# Mutations in a minibinder against reactive intermediate/imine deaminase

The target is reactive intermediate/imine deaminase from Pseudomonadota.

Target sequence: MTKQAIQTKAAPQAIGTYSQAIKTGDTVYLSGQIPLVPGSGELVAGDMRAQIARVFENLRAVATAAGGGLNDVVKLNVFLTDLGHFPLVNEVMAEYFGQPYPARAAVGVAALPKGAAVEMDAVLVLPKIRPKKKTKSKRKAKRRRR

Starting binder sequence: EDEKEEEIREVLREMARERRNFVAQMERYAERLKGGSERSRRSIERNMRYNADYFARRVRDYLEDMAEILEEA

Predicted starting complex, target first:
Amino acid sequence: MTKQAIQTKAAPQAIGTYSQAIKTGDTVYLSGQIPLVPGSGELVAGDMRAQIARVFENLRAVATAAGGGLNDVVKLNVFLTDLGHFPLVNEVMAEYFGQPYPARAAVGVAALPKGAAVEMDAVLVLPKIRPKKKTKSKRKAKRRRR
Amino acid sequence: EDEKEEEIREVLREMARERRNFVAQMERYAERLKGGSERSRRSIERNMRYNADYFARRVRDYLEDMAEILEEA
Repeated sequence: MTKQAIQTKAAPQAIGTYSQAIKTGDTVYLSGQIPLVPGSGELVAGDMRAQIARVFENLRAVATAAGGGLNDVVKLNVFLTDLGHFPLVNEVMAEYFGQPYPARAAVGVAALPKGAAVEMDAVLVLPKIRPKKKTKSKRKAKRRRR
Repeated sequence: EDEKEEEIREVLREMARERRNFVAQMERYAERLKGGSERSRRSIERNMRYNADYFARRVRDYLEDMAEILEEA
């Protein structure tokens, strides 16, 4: 089994002994995201809604780099230092995900890295794509109809 | 021959399902654009763009799949 590390500058850089995501077969395991701003690596300013949205933005950037999108998420784990914010996660999630929504767990935790209030990780299953054939792509896919 | 037809039908069913989900999601975004704040509108528009780009890629994948099936010996 081969694993492929996924990396993008559109999400916070992985500093340490982990990858932003690992792809194996059609399955992609996304590392947990806290509401860091890509580039600066600082927690996003703003209220809890802004922080939750930042986490979804970061997850979407990594999912896109893996060849998918948030609609490919099959499992989402939500970690909150205050479960009172769980209804807000539902509200923001509806802005980022289409139906059917992913399977989900939400748990309260004592602390998160950098003092964050929310973290999420995800598992994606990329859309089924037929095994590629060596001869298909470059021929006249974009040429005249002939 | 029957196998090719069934493979094409499977691709078409998947494409139709994904199209329905895409349209439903875009309709929800369009409804939220009415009467929203400027910040809310910008967020919705960004999400619509990502969703459209994602769907465009999926359509290309489906068309390539069908082309491959039709070229099989």

All structures and effects described here are computational, with each outcome decided by a structure prediction model rather than an assay.

## Helix 2 and the contacts with target Arg130

The first variant, Arg57Phe/Glu72Gln, was a poorer predicted binder than the starting design, which remained the baseline. Binder Arg57, on helix 2, had hydrogen-bonded to the backbone of target Gly68, and Glu72, in the terminal loop, had formed a salt bridge with target Arg130. Phenylalanine cannot donate that bond and glutamine lacks the charge, but the variant could not be placed reliably, and neither mutation could be singled out.

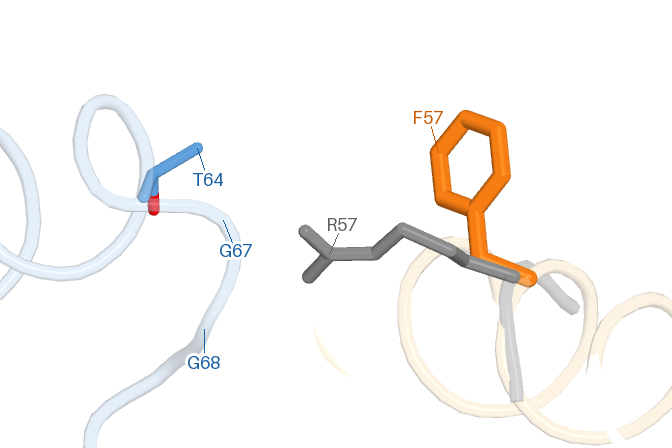
Arg57Phe near target Thr64, Gly67 and Gly68, with the variant laid onto the earlier pose (old side chain gray, new one orange, target residues blue). In every panel, a dashed line is a polar contact in that particular model; the text follows the consensus of the predictions, so the two can differ.

Glu7Gln/Asp61Asn left predicted binding about the same and was not retained. On helix 1, Gln7 only grazed target Arg130, where Glu7 had made a salt bridge. On helix 2, Asn61 lost the faint contact of Asp61 with target Ile129. The Glu7 bridge therefore seemed dispensable here.

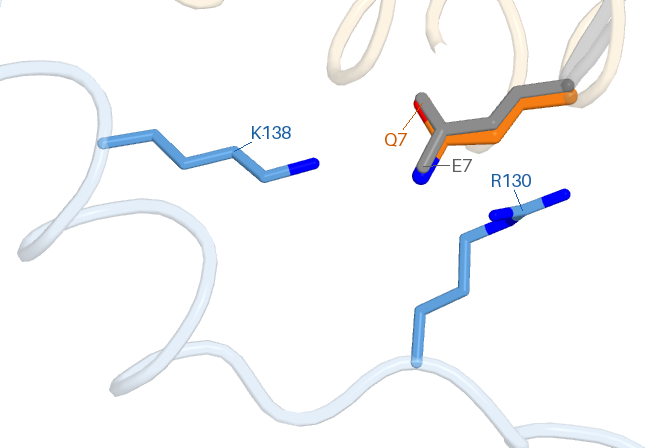
Glu7Gln near target Arg130 and Lys138, with the old binder laid onto the new pose.

With Arg32Leu/Tyr50Met, the modelled interaction was again essentially unchanged, and the baseline stood. Leu32 on helix 1 kept little of the arginine's contact with target Glu95, while Met50 on helix 2 lay against target Arg60 as tyrosine had. Binder Arg28 gained hydrogen bonds to the backbone of target Ala94 and Phe97, and binder Arg39 paired with target Asp47, perhaps offsetting the loss of Glu7's bridge to target Arg130.

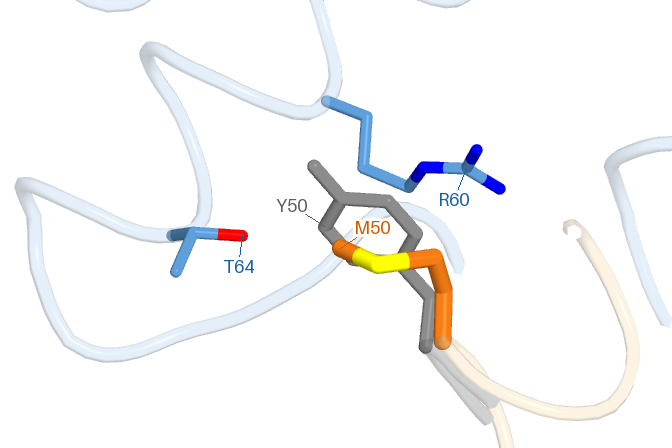
Tyr50Met with target Arg60 and Thr64.

## Helix 1 and the target's Gly98–Pro100 loop

Asn21Gln/Asp61Arg strengthened predicted binding and became the baseline. Position 21 on helix 1 stayed in light contact with target Gln99 and Pro100. The longer Arg61 brushed target Gly67 and Pro127 as well as Ile129, and the binder settled into a different position. These faint contacts did not clearly explain the gain.

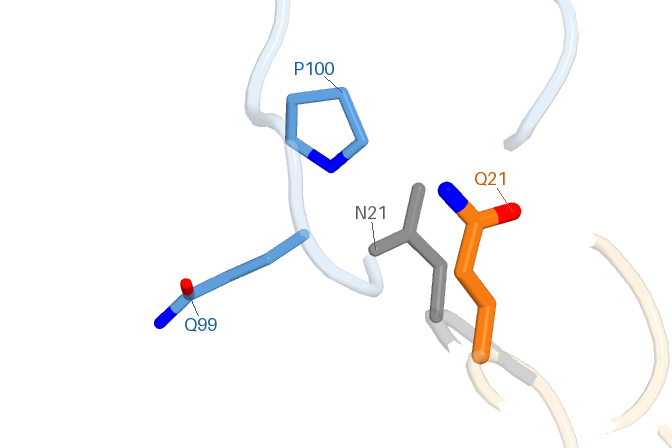
Asn21Gln with target Gln99 and Pro100.

Gln25Glu was less likely to bind, by the model, and was discarded. Gln25 had rested against target Gly98, whereas the variant had no dependable placement. Because the two side chains are nearly identical in shape, the likely cause was the negative charge, or the lost hydrogen-bond donor, beside the loop's backbone carbonyls.

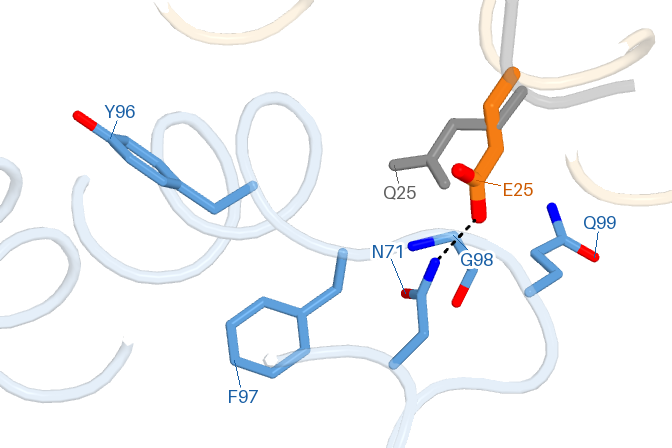
Gln25Glu with target Asn71 and Tyr96 to Gln99.

## Charged positions on both helices

Glu7Lys was predicted to destabilize the complex and was set aside. It replaced the salt bridge to target Arg130 with two positive charges in proximity. Since neutral glutamine had been tolerated in an earlier pair, repulsion probably mattered more than the missing bridge.

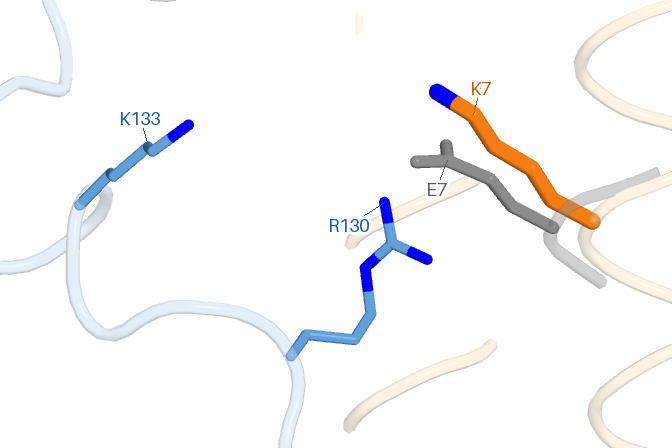
Glu7Lys with target Arg130 and Lys133.

Glu7Asp/Arg46Lys made no appreciable difference to predicted binding, so the baseline was kept. Asp7 paired with target Arg139 instead of Arg130. On helix 2, Lys46 reproduced both the arginine's salt bridge to target Glu57 and its closeness to the positive target Arg60. Binder Arg57 added a hydrogen bond to the backbone of target Gly67. Both mutations conserved charge, which may explain their tolerance.

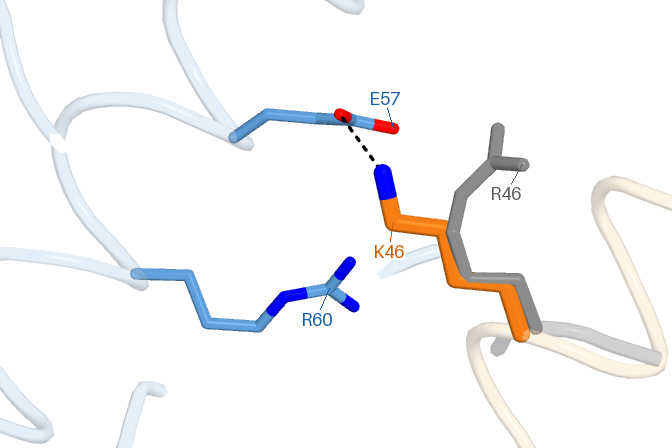
Arg46Lys with target Glu57 and Arg60.

Arg46Gln/Glu68Arg was about as likely to bind as the baseline, by the model, and was not adopted. Gln46 made no lasting contact, giving up both the attraction to target Glu57 and the repulsion from target Arg60. Late in helix 2, Arg68 lay against target Lys132, whereas Glu68 had paired with target Arg130. A new salt bridge between binder Arg58 and target Asp72 may have compensated.

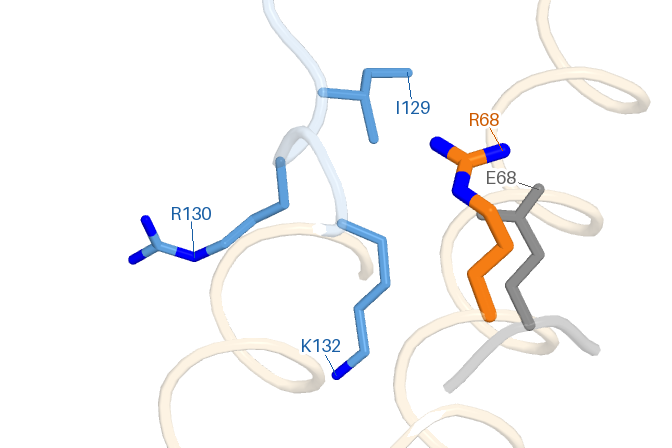
Glu68Arg with target Ile129, Arg130 and Lys132.

Predicted binding was far weaker for Arg57His/Arg58Tyr, which was dropped. These helix 2 arginines had bonded to the backbone of target Gly68 and leaned on target Pro127, respectively. Rings lack arginine's reach and flexibility and may have fitted this surface badly, although no reliable complex emerged to show how.

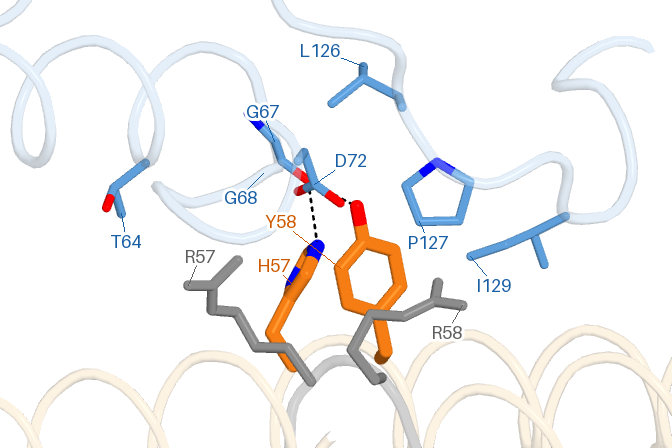
Arg57His and Arg58Tyr with target Thr64, Gly67, Gly68, Asp72, Leu126, Pro127 and Ile129.

## The target's Gln99 loop and the first half of helix 2

Gln25Asn was predicted to stabilize the complex and was carried forward. The shorter amide kept the contact with target Gly98 and added a hydrogen bond to the backbone of target Gln99. As the binder repositioned, its Gln21 also bonded to that backbone and its Arg28 came against the same residue. Binder Tyr29 moved its backbone hydrogen bond from target Glu95 to Phe97. A short, neutral amide apparently let helix 1 fit this loop better than glutamine or glutamate did.

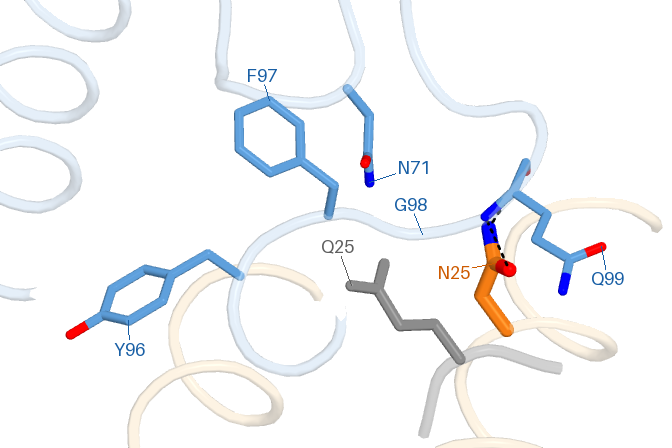
Gln25Asn with target Asn71 and Tyr96 to Gln99.

The modelled interaction weakened with Arg39Gln, and the baseline was unchanged. Early in helix 2, Arg39 had formed a salt bridge with target Asp47 while lying against target Arg49, despite their shared charge. Gln39 merely skimmed target Arg49. Binder Arg57 also lost its bond to target Gly68, though binder Glu68 gained a bridge to target Lys132. The attraction at position 39 seemed to outweigh the neighbouring repulsion.

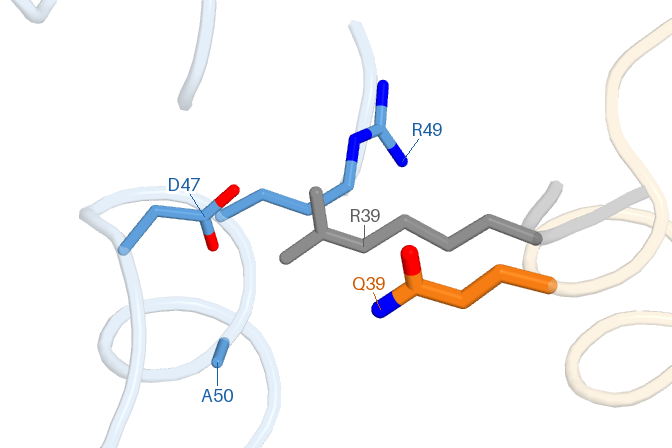
Arg39Gln with target Asp47, Arg49 and Ala50.

Lys4Glu/Ile44Lys was a much poorer predicted binder and was not kept. Lys4 on helix 1 had made no persistent target contact, while Ile44 on helix 2 had sat against target Glu95. Although lysine might seem to suit that acid, the variant could not be positioned with confidence. Losing a hydrophobic side chain may have disturbed packing, but an effect of Glu4 could not be excluded.

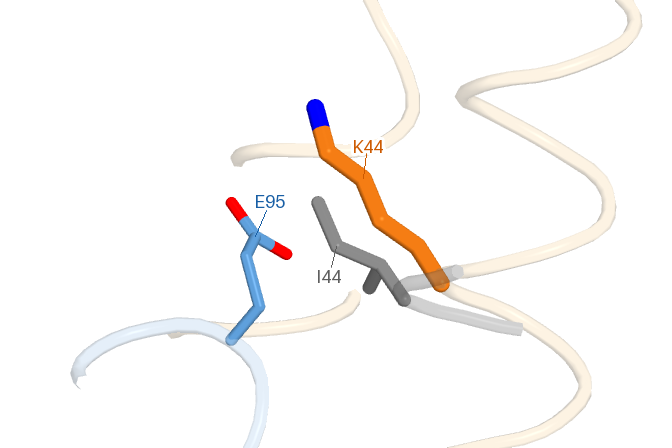
Ile44Lys with target Glu95.

Arg46Tyr made the design far less likely to bind, by the model, and was discarded. Tyrosine lay against target Arg60 instead of pairing with target Glu57. Binder Gln21 lost its bond to target Gln99, and binder Glu68 its bridge to target Arg130. Because Gln46 had been tolerated in a pair without the Glu57 bridge, the bulky ring was a likelier cause than lost charge alone.

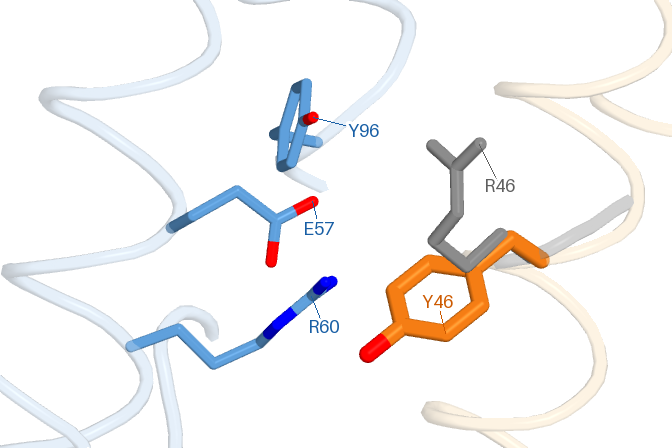
Arg46Tyr with target Glu57, Arg60 and Tyr96.

## Around target Ala94, Arg60 and Arg130

Arg32Leu/Glu72Gln weakened predicted binding and was left behind. Leu32 kept only a glancing contact with target Ala94, where arginine had also skimmed target Glu91 and Glu95, and Gln72 let go of target Arg130. The binder moved, its Arg28 bonding to target Tyr101 and the Ala94 backbone while its Arg57 released target Gly68. Leu32 had been tolerated earlier, which cast suspicion on Gln72, though the baseline and partner mutation differed.

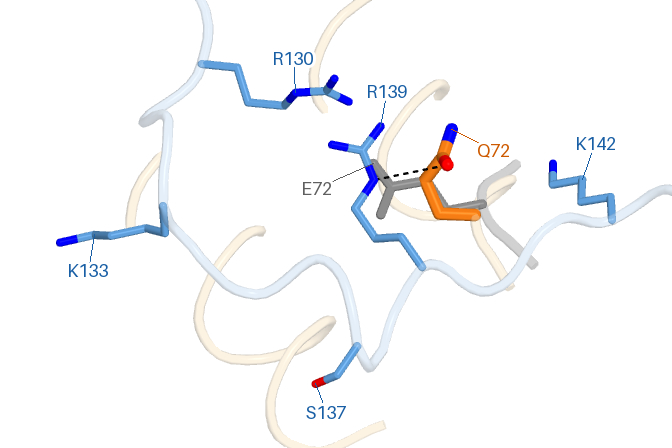
Glu72Gln with target Arg130, Lys133, Ser137, Arg139 and Lys142.

Arg39Trp/Arg57Lys was predicted to destabilize the complex greatly, so the baseline stayed. Trp39 still lay against target Arg49 but could not form the salt bridge with target Asp47. Lys57 only brushed target Thor64's side of the site, losing the bond to the target Gly68 backbone, and the binding geometry changed. Keeping a positive charge at 57 thus did not preserve that bond, but the cost could not be divided between the mutations.

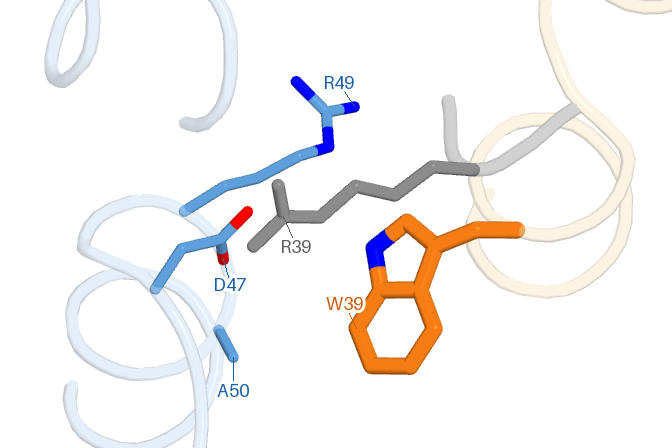
Arg39Trp with target Asp47, Arg49 and Ala50.

The modelled interaction grew stronger with Tyr29Lys/Ser40Thr, which became the baseline. Tyr29 had rested on target Glu95 and bonded to the target Phe97 backbone, whereas Lys29 bonded to the backbones of both target Ala94 and Phe97. Thr40 on helix 2 gave up serine's hydrogen bond to target Glu95, only grazing it and target Arg49. Binder Arg32 gained a bond to the target Ala94 backbone and Tyr54 a contact with target Asn71, while binder Gln21 and Asn51 lost bonds to target Gln99 and Asn71. Lysine plausibly suited the exposed carbonyls at the end of this target helix, although it was not tested alone.

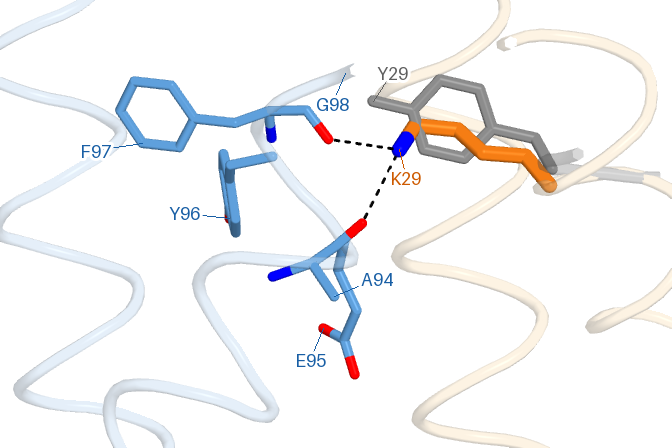
Tyr29Lys with target Ala94 to Gly98.

Glu7Val/Arg32Tyr gave a poorer predicted binder and was not carried forward. Val7 lost the bridge to target Arg130, and Tyr32 only brushed target Ala94, whose backbone arginine had bonded. Binder Lys29 gained contact with target Glu95, but this apparently did not make up for the polar losses.

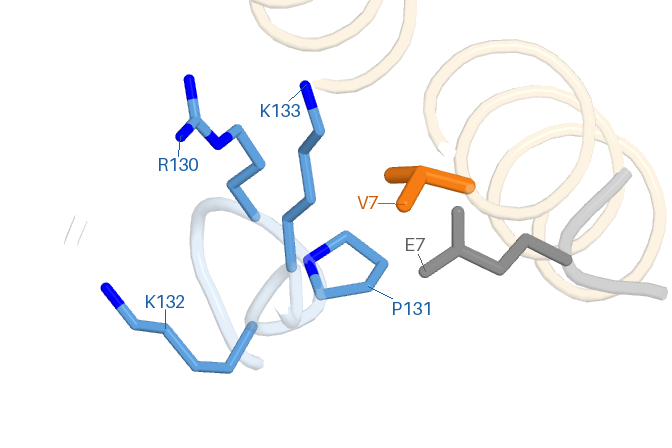
Glu7Val with target Arg130 to Lys133.

Tyr50Glu/Asp65Ala was more likely to bind, by the model, and was adopted. Both helix 2 positions kept their partners, with Glu50 against target Arg60 and Ala65 against target Arg130. In the adjusted arrangement, binder Lys29 met target Glu95, binder Asn51 regained its bond to target Asn71, and binder Arg46 approached the like-charged target Arg60. Glutamate may complement that arginine, though no salt bridge appeared, and alanine favors helix formation. Neither contribution was isolated.

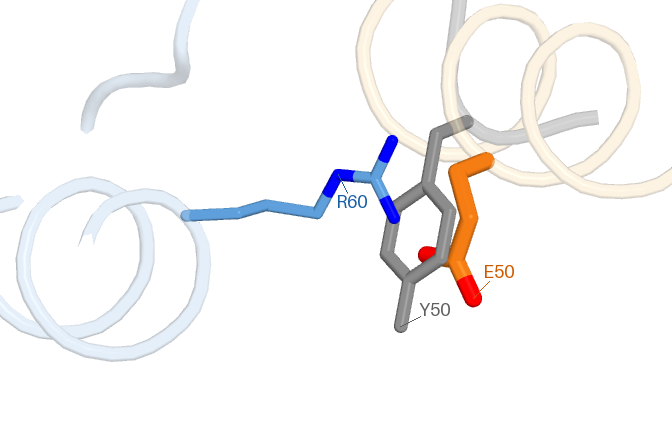
Tyr50Glu with target Arg60.

## What the target wants from a binder

The best design combined Asn21Gln/Gln25Asn/Tyr29Lys/Ser40Thr/Tyr50Glu/Asp61Arg/Asp65Ala. Its predicted binding was far stronger than that of the starting design, and its interface was modelled with confidence.

Final binder sequence: EDEKEEEIREVLREMARERRQFVANMERKAERLKGGSERTRRSIERNMRENADYFARRVRRYLEAMAEILEEA

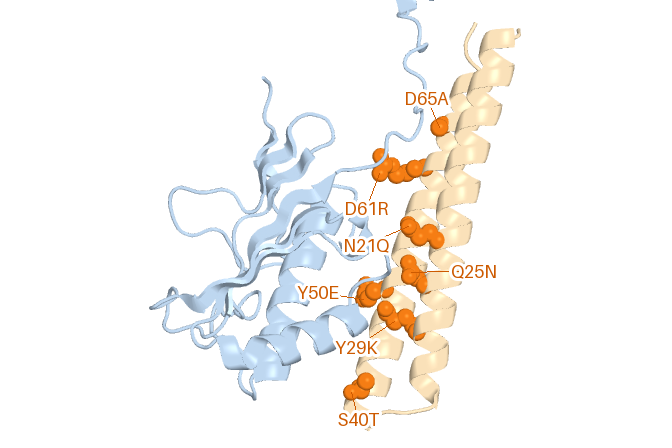
The final complex, with the target pale blue, the binder pale orange and side chains that differ from the start shown as orange spheres.

On helix 1, the predictions favor hydrogen-bond donors facing the target backbone from Ala94 to Gln99: a short amide at 25 and, less certainly, lysine at 29 and arginine at 32.

On helix 2, they favor arginine at 39 for target Asp47 and a flexible polar residue at 46 near target Glu57. They also support keeping Ile44, Arg57 and Arg58, though these were changed only in paired mutations. The best design placed Glu50 against target Arg60 and Arg61 against target Gly67 and Ile129. Binder Asn47 and Tyr54, never varied, made central hydrogen bonds to target Arg60 and Asp72, respectively.

Around target Arg130, the predictions favor acids at binder positions 7, 68 and 72, with Ala65 and Ile69 providing nonpolar contact, although not every salt bridge appeared essential. They argue against a positive charge at 7, an acid at 25, an aromatic ring at 46 and loss of the arginine at 39.